Fitting a nanobody to a hydrophobic face of MoaB

A protein surface rich in leucine, valine and aromatic rings poses a particular chemical problem. Burying such groups away from water is favorable, but they offer few directional bonds to hold a partner in one orientation. The site considered here, on molybdenum cofactor biosynthesis protein MoaB from the TACK group of archaea, is such a surface, built from helices, a strand and loops, with a few charged residues among the nonpolar ones.

Target sequence: MPHETPNVEPVFAVLVTSDSRFEALLEGARYEDESGKLAREALGEAGFRVLGPVLLPNDELTIMGVASYIAERGLANSILIVGGTGASPRDVSSDAVEEMCDRLLPGFGEAFRALTREEDVAKSVLTRATAGTLGDAVIFAVPGNPSAVELAVKRIIAPVIRHLLGELNR

Starting nanobody sequence: QVQLVESGGGLVQVGGSLRLSCVVSGSVSILIIMGWYRQAPGKRREMVADIIIDELIDYAGSVKGRFTISRDNAKKTSYLQMNNVKPEDTGVYYCRLYNGKEYWGQGTQVTVSS

A model of the two together, with the target as the first chain:
Amino acid sequence: MPHETPNVEPVFAVLVTSDSRFEALLEGARYEDESGKLAREALGEAGFRVLGPVLLPNDELTIMGVASYIAERGLANSILIVGGTGASPRDVSSDAVEEMCDRLLPGFGEAFRALTREEDVAKSVLTRATAGTLGDAVIFAVPGNPSAVELAVKRIIAPVIRHLLGELNR
Amino acid sequence: QVQLVESGGGLVQVGGSLRLSCVVSGSVSILIIMGWYRQAPGKRREMVADIIIDELIDYAGSVKGRFTISRDNAKKTSYLQMNNVKPEDTGVYYCRLYNGKEYWGQGTQVTVSS
Repeated sequence: MPHETPNVEPVFAVLVTSDSRFEALLEGARYEDESGKLAREALGEAGFRVLGPVLLPNDELTIMGVASYIAERGLANSILIVGGTGASPRDVSSDAVEEMCDRLLPGFGEAFRALTREEDVAKSVLTRATAGTLGDAVIFAVPGNPSAVELAVKRIIAPVIRHLLGELNR
Repeated sequence: QVQLVESGGGLVQVGGSLRLSCVVSGSVSILIIMGWYRQAPGKRREMVADIIIDELIDYAGSVKGRFTISRDNAKKTSYLQMNNVKPEDTGVYYCRLYNGKEYWGQGTQVTVSS
């Protein structure tokens, strides 16, 4: 068989983790979501279809359940989890990715930390940004601040996602 | 404990409409994925609609355009508006909650008659 990569159109779902904003959502209160809005805008500017953002608590089982549901139902083939990648015990998004995914993509985290190191060595050391695959889907977890979201989307995810999805569908 | 109680089932004529409700009670503050599933006689339980928070909705192909899922977080309630019902919509409709754990209601019968 020829080694051609199928042309798979990316469809992103954006998940944002924040306990305080999630509690506000449950109470019907207003909240601001700068990073989720930026993630949607950056992915849209790169030409991808984007669902969400969906606001979640910092709860590993909740993050895994929602992400795996989206992937397994085929609602999106690319999932961007914004937040929960720090060193705090409450930062569980990276742990969720590591537990739910079939294979990890350590090159994503390496590239993200290398680019982050150009700005701030401490931030690069402290982030556990990661990515992995689940069936035909790719799942990314990145820091919740706007500059990290923009870096991850524009410098790493957008340039590689079509090729990566094509490889998962061979 | 957590309880899911469906209501609104009953007999409806082909082409008619029916609205199902599911109220969640007990010590649950988070309603992450609310959904409706159904089981027709002799068939496996199948997804009808799921809503993830207030943003992402997934419908079975057979009901898309006819059914609408919604939720009211303040009332801890989900709704399934069934329009233009067909005989194949007959079955027991179950409310589902995923909240880190999976919870099911006991079901409500919907019967579509011609």

All structures and outcomes here are computed, and none has been confirmed by experiment. Residues are numbered sequentially along each chain, not by an antibody scheme. Each mutant carries a substitution in the nanobody, whose binding loops are CDR1, CDR2 and CDR3, and is compared with the best design so far.

The first mutant, p.Ile53Leu, changes a CDR2 residue that rests against the target's Phe22, Leu25, Val54 and Leu56. It is predicted to impair binding. Of those partners leucine keeps only Val54, and the neighboring Ile52 loses the target's Val66, although Ile30 gains its Leu26. The two side chains are isomers, so the branch position probably matters more than size. Ile53 stays.

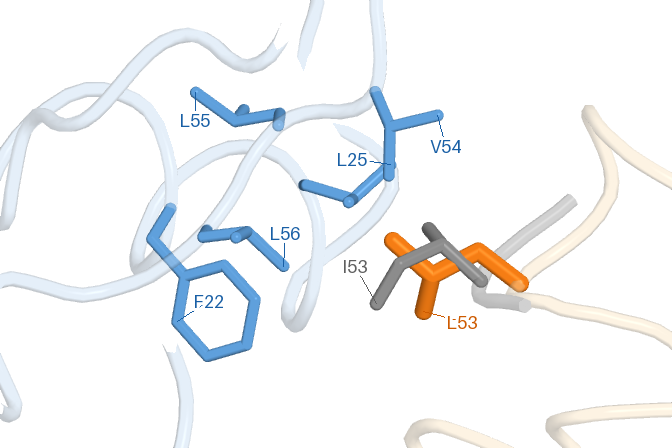
The p.Ile53Leu site, with the old side chain in gray, the new one in orange, and target residues including Phe22, Leu25, Val54 and Leu56 in blue. Throughout, dashed lines are the polar contacts of just the one model drawn; the text follows the consensus of the predictions, so the two can differ.

In CDR1, p.Ile32Asp replaces a side chain that lies against the target's Phe22 and Thr62. This is predicted to impair binding severely. No reliable docked arrangement emerges, so new contacts cannot be described. A likely cause is the cost of stripping water from a carboxylate beside an aromatic ring. The substitution is dropped.

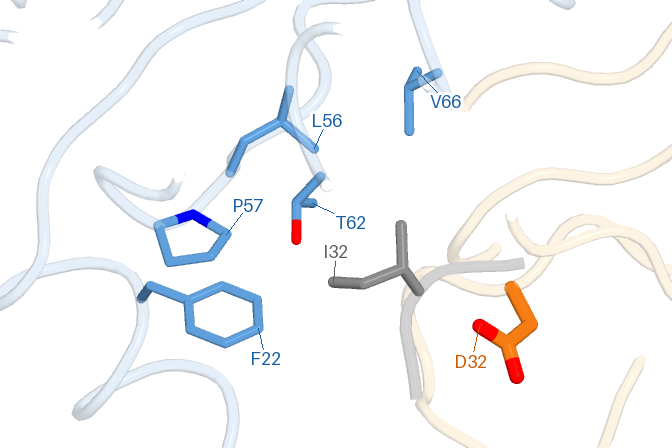
Close-up of p.Ile32Asp with target Phe22, Leu56, Pro57, Thr62 and Val66.

Ser29, also in CDR1, only grazes the target's Leu26. The substitution p.Ser29Tyr is predicted to impair binding and is set aside. Tyrosine makes no more of Leu26 than serine does, so the ring adds bulk without useful packing. The contacts do not explain the decline.

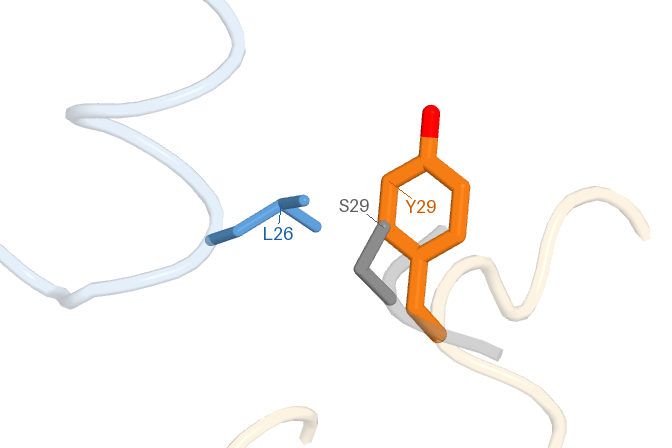
Close-up of p.Ser29Tyr with target Leu26.

Next door, p.Ile30Ala shortens a CDR1 side chain that leans on the target's Phe22. The mutant is predicted to improve binding and becomes the best design so far. Alanine still reaches Phe22, and the nanobody's Ile32 picks up the target's Pro57. A methyl group appears sufficient here and may let the loop settle more comfortably.

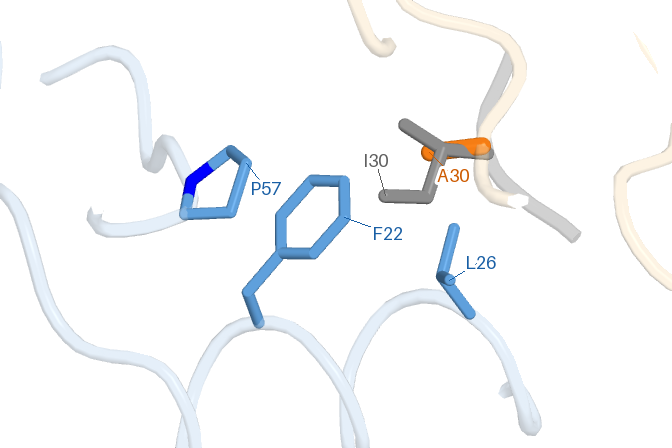
Close-up of p.Ile30Ala with target Phe22, Leu26 and Pro57.

With p.Asp58Gln, the change falls on a CDR2 residue that now forms a salt bridge with the target's Arg73, hydrogen-bonds to Tyr69 and touches Leu75. It is predicted to impair binding. Glutamine retains only Leu75. The nanobody's Tyr37 and Asp50 engage Arg73 instead, while Ile32, Ile33 and Tyr98 each give up a contact. A neutral amide seems a poor stand-in for the carboxylate, and Asp58 is kept.

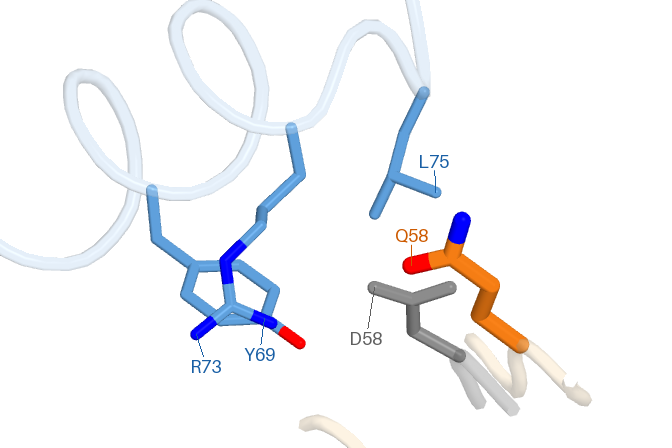
Close-up of p.Asp58Gln with target Tyr69, Arg73 and Leu75.

Another CDR2 aspartate both lies against the target's Tyr69 and hydrogen-bonds to it. Replacing it, in p.Asp50Trp, is predicted to impair binding. Tryptophan still touches the ring but loses the hydrogen bond, which suggests that a larger surface cannot make up for a well-placed acceptor. Asp50 remains.

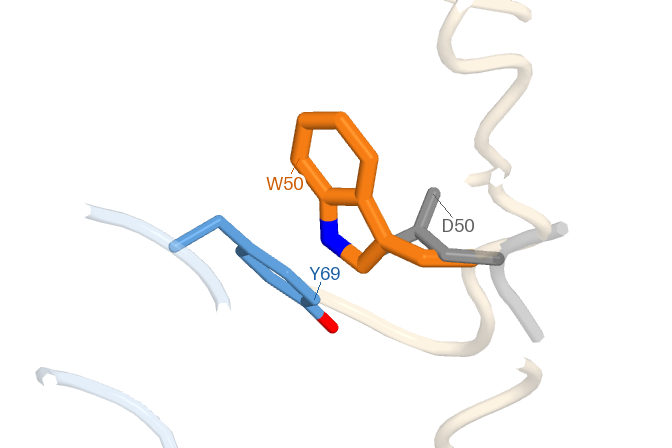
Close-up of p.Asp50Trp with target Tyr69.

The mutant p.Ile32Leu revisits the CDR1 isoleucine, which at this stage contacts the target's Phe22, Pro57 and Thr62. It is predicted to impair binding sharply and is discarded. Leucine holds only Thr62. Elsewhere, Ile33 loses the target's Val66, Ile53 loses Phe22, and Asp58 loses its hydrogen bond to Tyr69. Since aspartate also fares badly, this position probably needs isoleucine's particular shape, branched close to the backbone, as well as its nonpolar character.

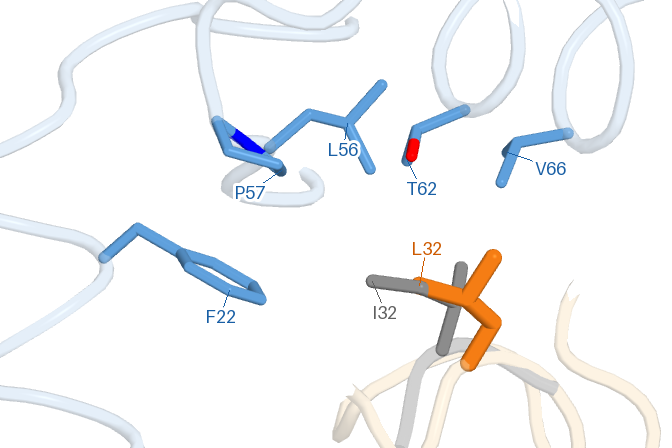
Close-up of p.Ile32Leu with target Phe22, Leu56, Pro57, Thr62 and Val66.

In p.Asp58Val, a small hydrophobic residue replaces the CDR2 aspartate that meets the target's Tyr69, Arg73 and Leu75. The change is predicted to impair binding. Valine keeps Leu75 alone, Arg73 again turns to the nanobody's Tyr37 and Asp50, and the nanobody's Leu56 loses the target's Leu51 and Ile70. With polar and nonpolar replacements both falling short, the negative charge looks important, and Asp58 stays.

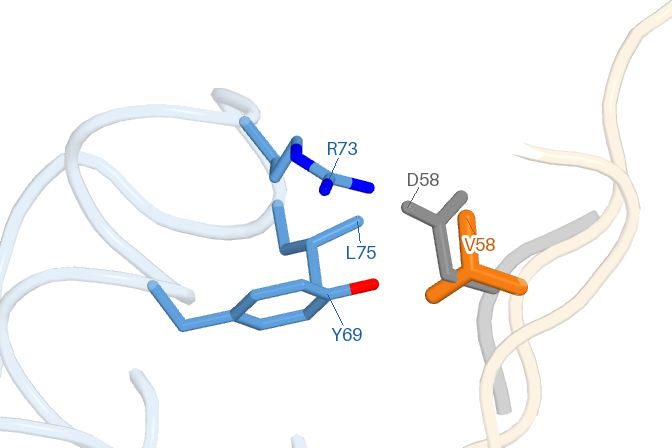
Close-up of p.Asp58Val with target Tyr69, Arg73 and Leu75.

Returning to CDR1, p.Ser29Ile alters the serine that brushes the target's Leu26. This is predicted to impair binding. Isoleucine gets no better hold on Leu26. Meanwhile the nanobody's Ile32 loses Pro57, Ile33 loses Val66, and Tyr98 loses a hydrogen bond to the backbone of the target's Leu61. A bulky residue here may disturb the loop while burying little, so serine is retained.

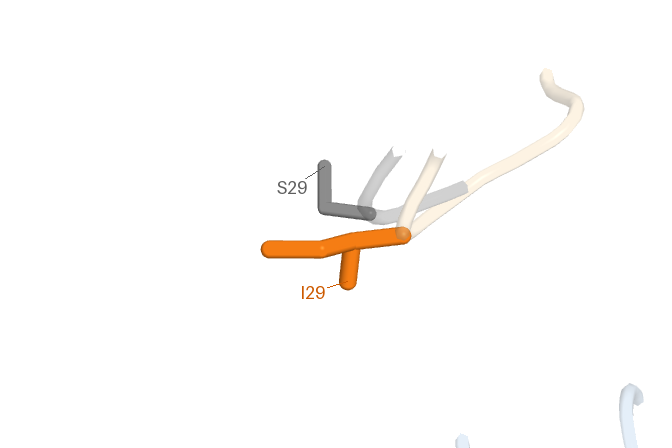
Close-up of p.Ser29Ile, with no target residue near enough to be drawn.

The nanobody's Leu56, in CDR2, nestles among the target's Leu51, Val54 and Ile70. The substitution p.Leu56Arg is predicted to impair binding greatly and is not kept. The mutant has no trustworthy modelled position on the target. Presumably a long, charged side chain cannot be accommodated in this aliphatic cluster.

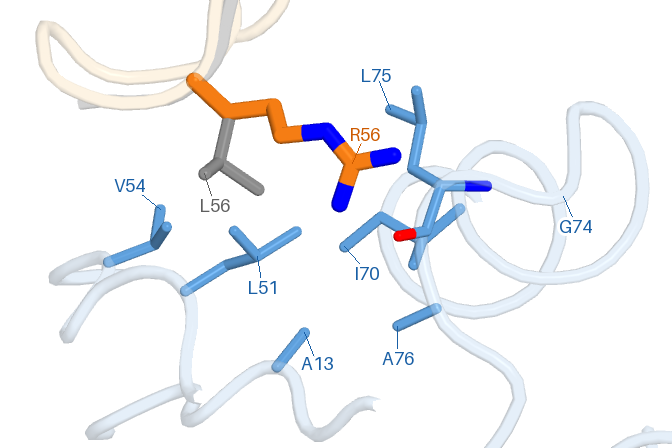
The p.Leu56Arg mutant laid onto the earlier design's pose, with nearby target residues including Leu51, Val54, Ile70 and Leu75.

In CDR3, p.Gly100Lys adds a side chain where glycine makes only glancing contact with the target's Leu61 and Thr62. It is predicted to improve binding. Lysine forms a salt bridge with the target's Asp59 and lies along Leu61. The nanobody's Ala30 also gains Leu26, while Ile32 lets go of Pro57. A hydrocarbon stem ending in a positive charge seems well matched to a leucine beside an acid. This mutant, which also carries Ala30, is now the best design so far.

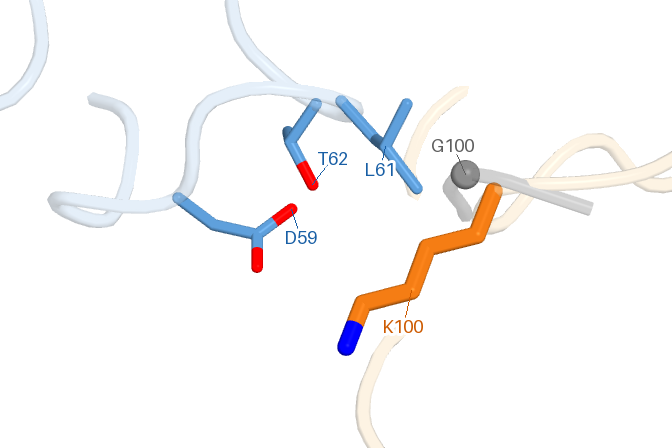
Close-up of p.Gly100Lys with target Asp59, Leu61 and Thr62.

Glu55 of CDR2 sits against the target's Val54, and p.Glu55Met exchanges it for an uncharged residue of similar length. This is predicted to leave binding essentially unchanged. Methionine makes the same contact, suggesting that the stem does the packing and the charge matters little. Glu55 is retained.

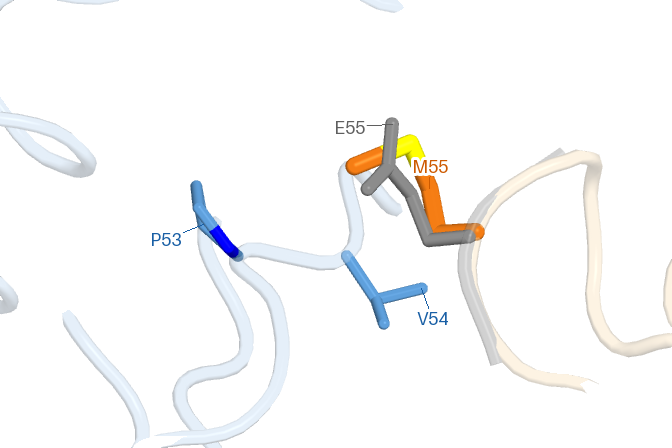
Close-up of p.Glu55Met with target Pro53 and Val54.

The substitution p.Ala30Leu enlarges the CDR1 alanine, currently in contact with the target's Phe22 and Leu26. It is predicted to impair binding substantially. Leucine touches Phe22 but not Leu26, and the nanobody's Tyr98 loses its hydrogen bond to the target's Leu61 backbone. Alanine has now outperformed both isoleucine and leucine, which points to limited room at this spot, and it stays.

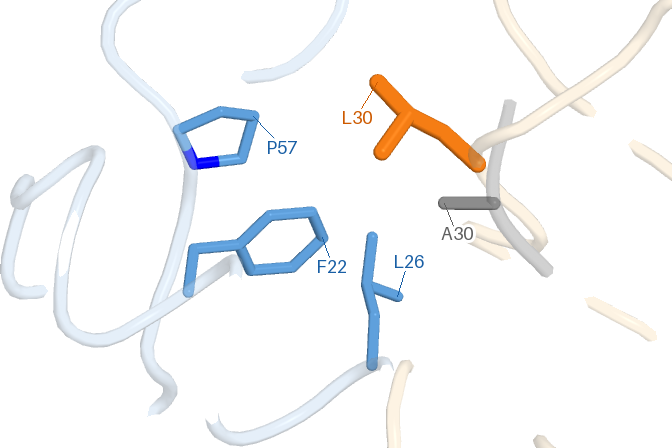
Close-up of p.Ala30Leu with target Phe22, Leu26 and Pro57.

With p.Ile53Met, attention returns to the CDR2 isoleucine, whose target partners are now Phe22, Val54 and Leu56. The mutant is predicted to improve binding and takes over as the best design so far. Methionine touches Phe22 and Val54 but not Leu56, so the contacts alone do not account for the gain. Its flexible, unbranched chain may fit between helix and strand more easily than isoleucine or leucine, and unlike leucine it preserves the Phe22 contact.

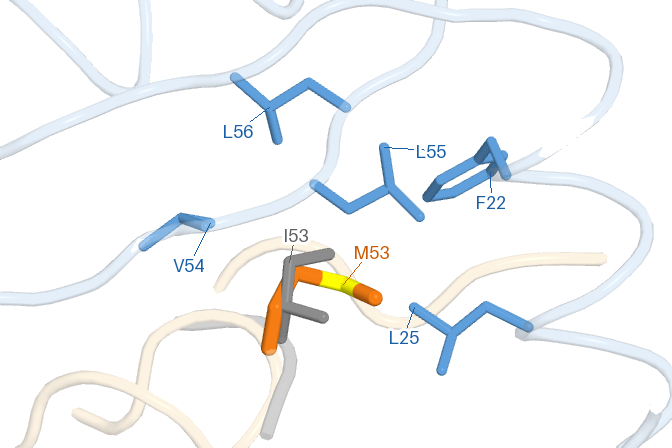
Close-up of p.Ile53Met with target Phe22, Leu25, Val54, Leu55 and Leu56.

In p.Lys100Phe, an aromatic ring replaces the CDR3 lysine that pairs with the target's Asp59 and lies on Leu61. This is predicted to impair binding heavily. Phenylalanine keeps Leu61 but cannot form the salt bridge. In addition, the nanobody's Ala30 loses Leu26, Ile52 loses Val66, and Tyr98 loses its hydrogen bond to Leu61. Lysine's advantage over both glycine and phenylalanine probably owes much to its charge, and it is kept.

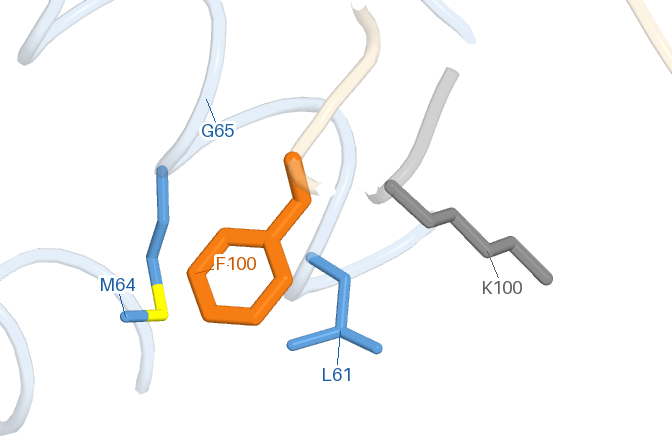
Close-up of p.Lys100Phe, with the old binder laid onto the new pose and target Leu61, Met64 and Gly65 drawn.

The mutant p.Ile33Val trims one carbon from a CDR1 residue that reaches the target's Val66 and Tyr69. It is predicted to impair binding by a wide margin. Valine no longer rests on Tyr69 and scarcely meets Val66. The full length of isoleucine seems necessary to reach this helix, so Ile33 remains.

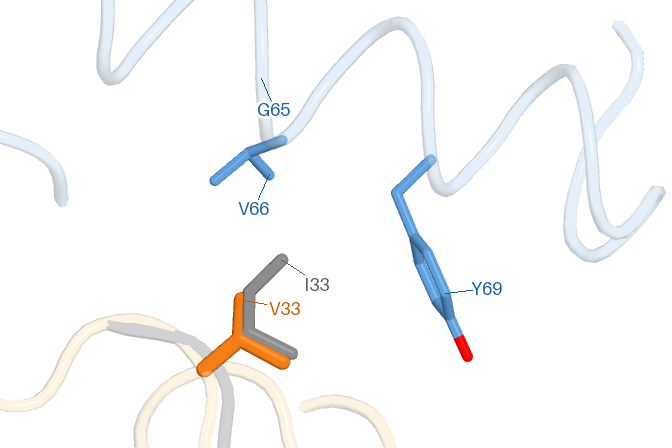
Close-up of p.Ile33Val with target Gly65, Val66 and Tyr69.

A charge enters CDR1 with p.Ser29Asp, at the serine that skims the target's Leu26. Binding is predicted to stay about the same. Aspartate is just as peripheral as serine. Taken with the tyrosine and isoleucine results, this suggests an exposed position that tolerates small polar residues better than bulky hydrophobic ones. Ser29 is left in place.

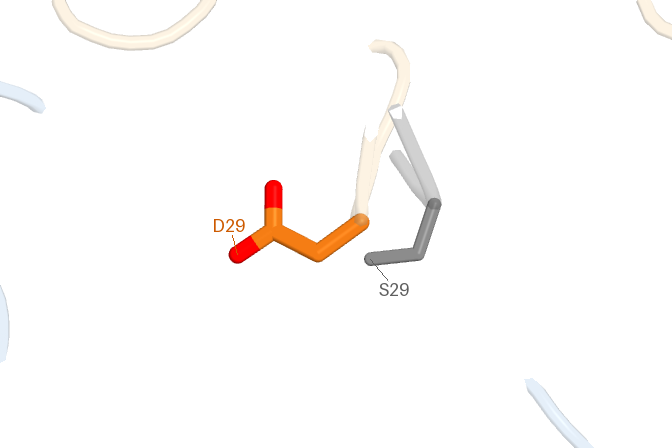
Close-up of p.Ser29Asp, with no target residue within drawing distance.

In CDR3, p.Tyr98Trp replaces a tyrosine that covers the target's Gly65 and hydrogen-bonds to the backbone of Leu61. It is predicted to improve binding and is carried forward. Tryptophan gives up that hydrogen bond but spreads over both Thr62 and Gly65, while the nanobody's Ile33 loses Val66. Glycine leaves a flat, open patch on a helix, and covering it with a broader ring plausibly outweighs those losses.

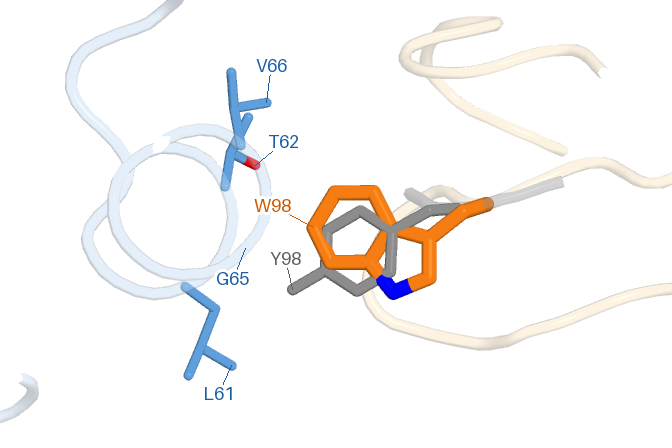
Close-up of p.Tyr98Trp with target Leu61, Thr62, Gly65 and Val66.

The best design overall is p.Ile30Ala + p.Ile53Met + p.Tyr98Trp + p.Gly100Lys. It is predicted to improve binding greatly over the starting nanobody, and its interface is modelled with confidence.

Final nanobody sequence: QVQLVESGGGLVQVGGSLRLSCVVSGSVSALIIMGWYRQAPGKRREMVADIIMDELIDYAGSVKGRFTISRDNAKKTSYLQMNNVKPEDTGVYYCRLWNKKEYWGQGTQVTVSS

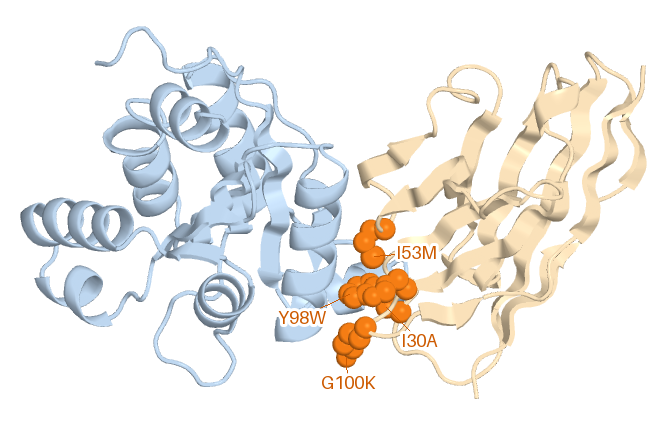
The whole final complex, with the target in pale blue, the nanobody in pale orange, and side chains that differ from the start as orange spheres.

For this target, the predictions favor a closely fitted nonpolar core. Around the target's Phe22, they favor a small alanine at nanobody position 30, isoleucine at 32 and flexible methionine at 53. The target helix bearing Thr62, Gly65, Val66, Tyr69 and Ile70 is covered by a broad tryptophan at 98 and isoleucines at 33 and 52, though position 52 is never varied. The nanobody's Leu56 fills the cluster formed by the target's Leu51, Val54 and Ile70.

Around that core, the predictions favor specific polar partners: the nanobody's Asp50 for the target's Tyr69, Asp58 for Tyr69 and Arg73, and Lys100 for Asp59. Nanobody position 55 accepts glutamate or methionine, and position 29 serine or aspartate. The predictions argue against a charge at 32 or 56, bulk at 29 or 30, a shorter side chain at 33, and trading the polar partners for neutral residues. Even swapping isoleucine for leucine at 32 or 53 is predicted to impair binding, so a hydrophobic residue on this surface also needs a matching shape.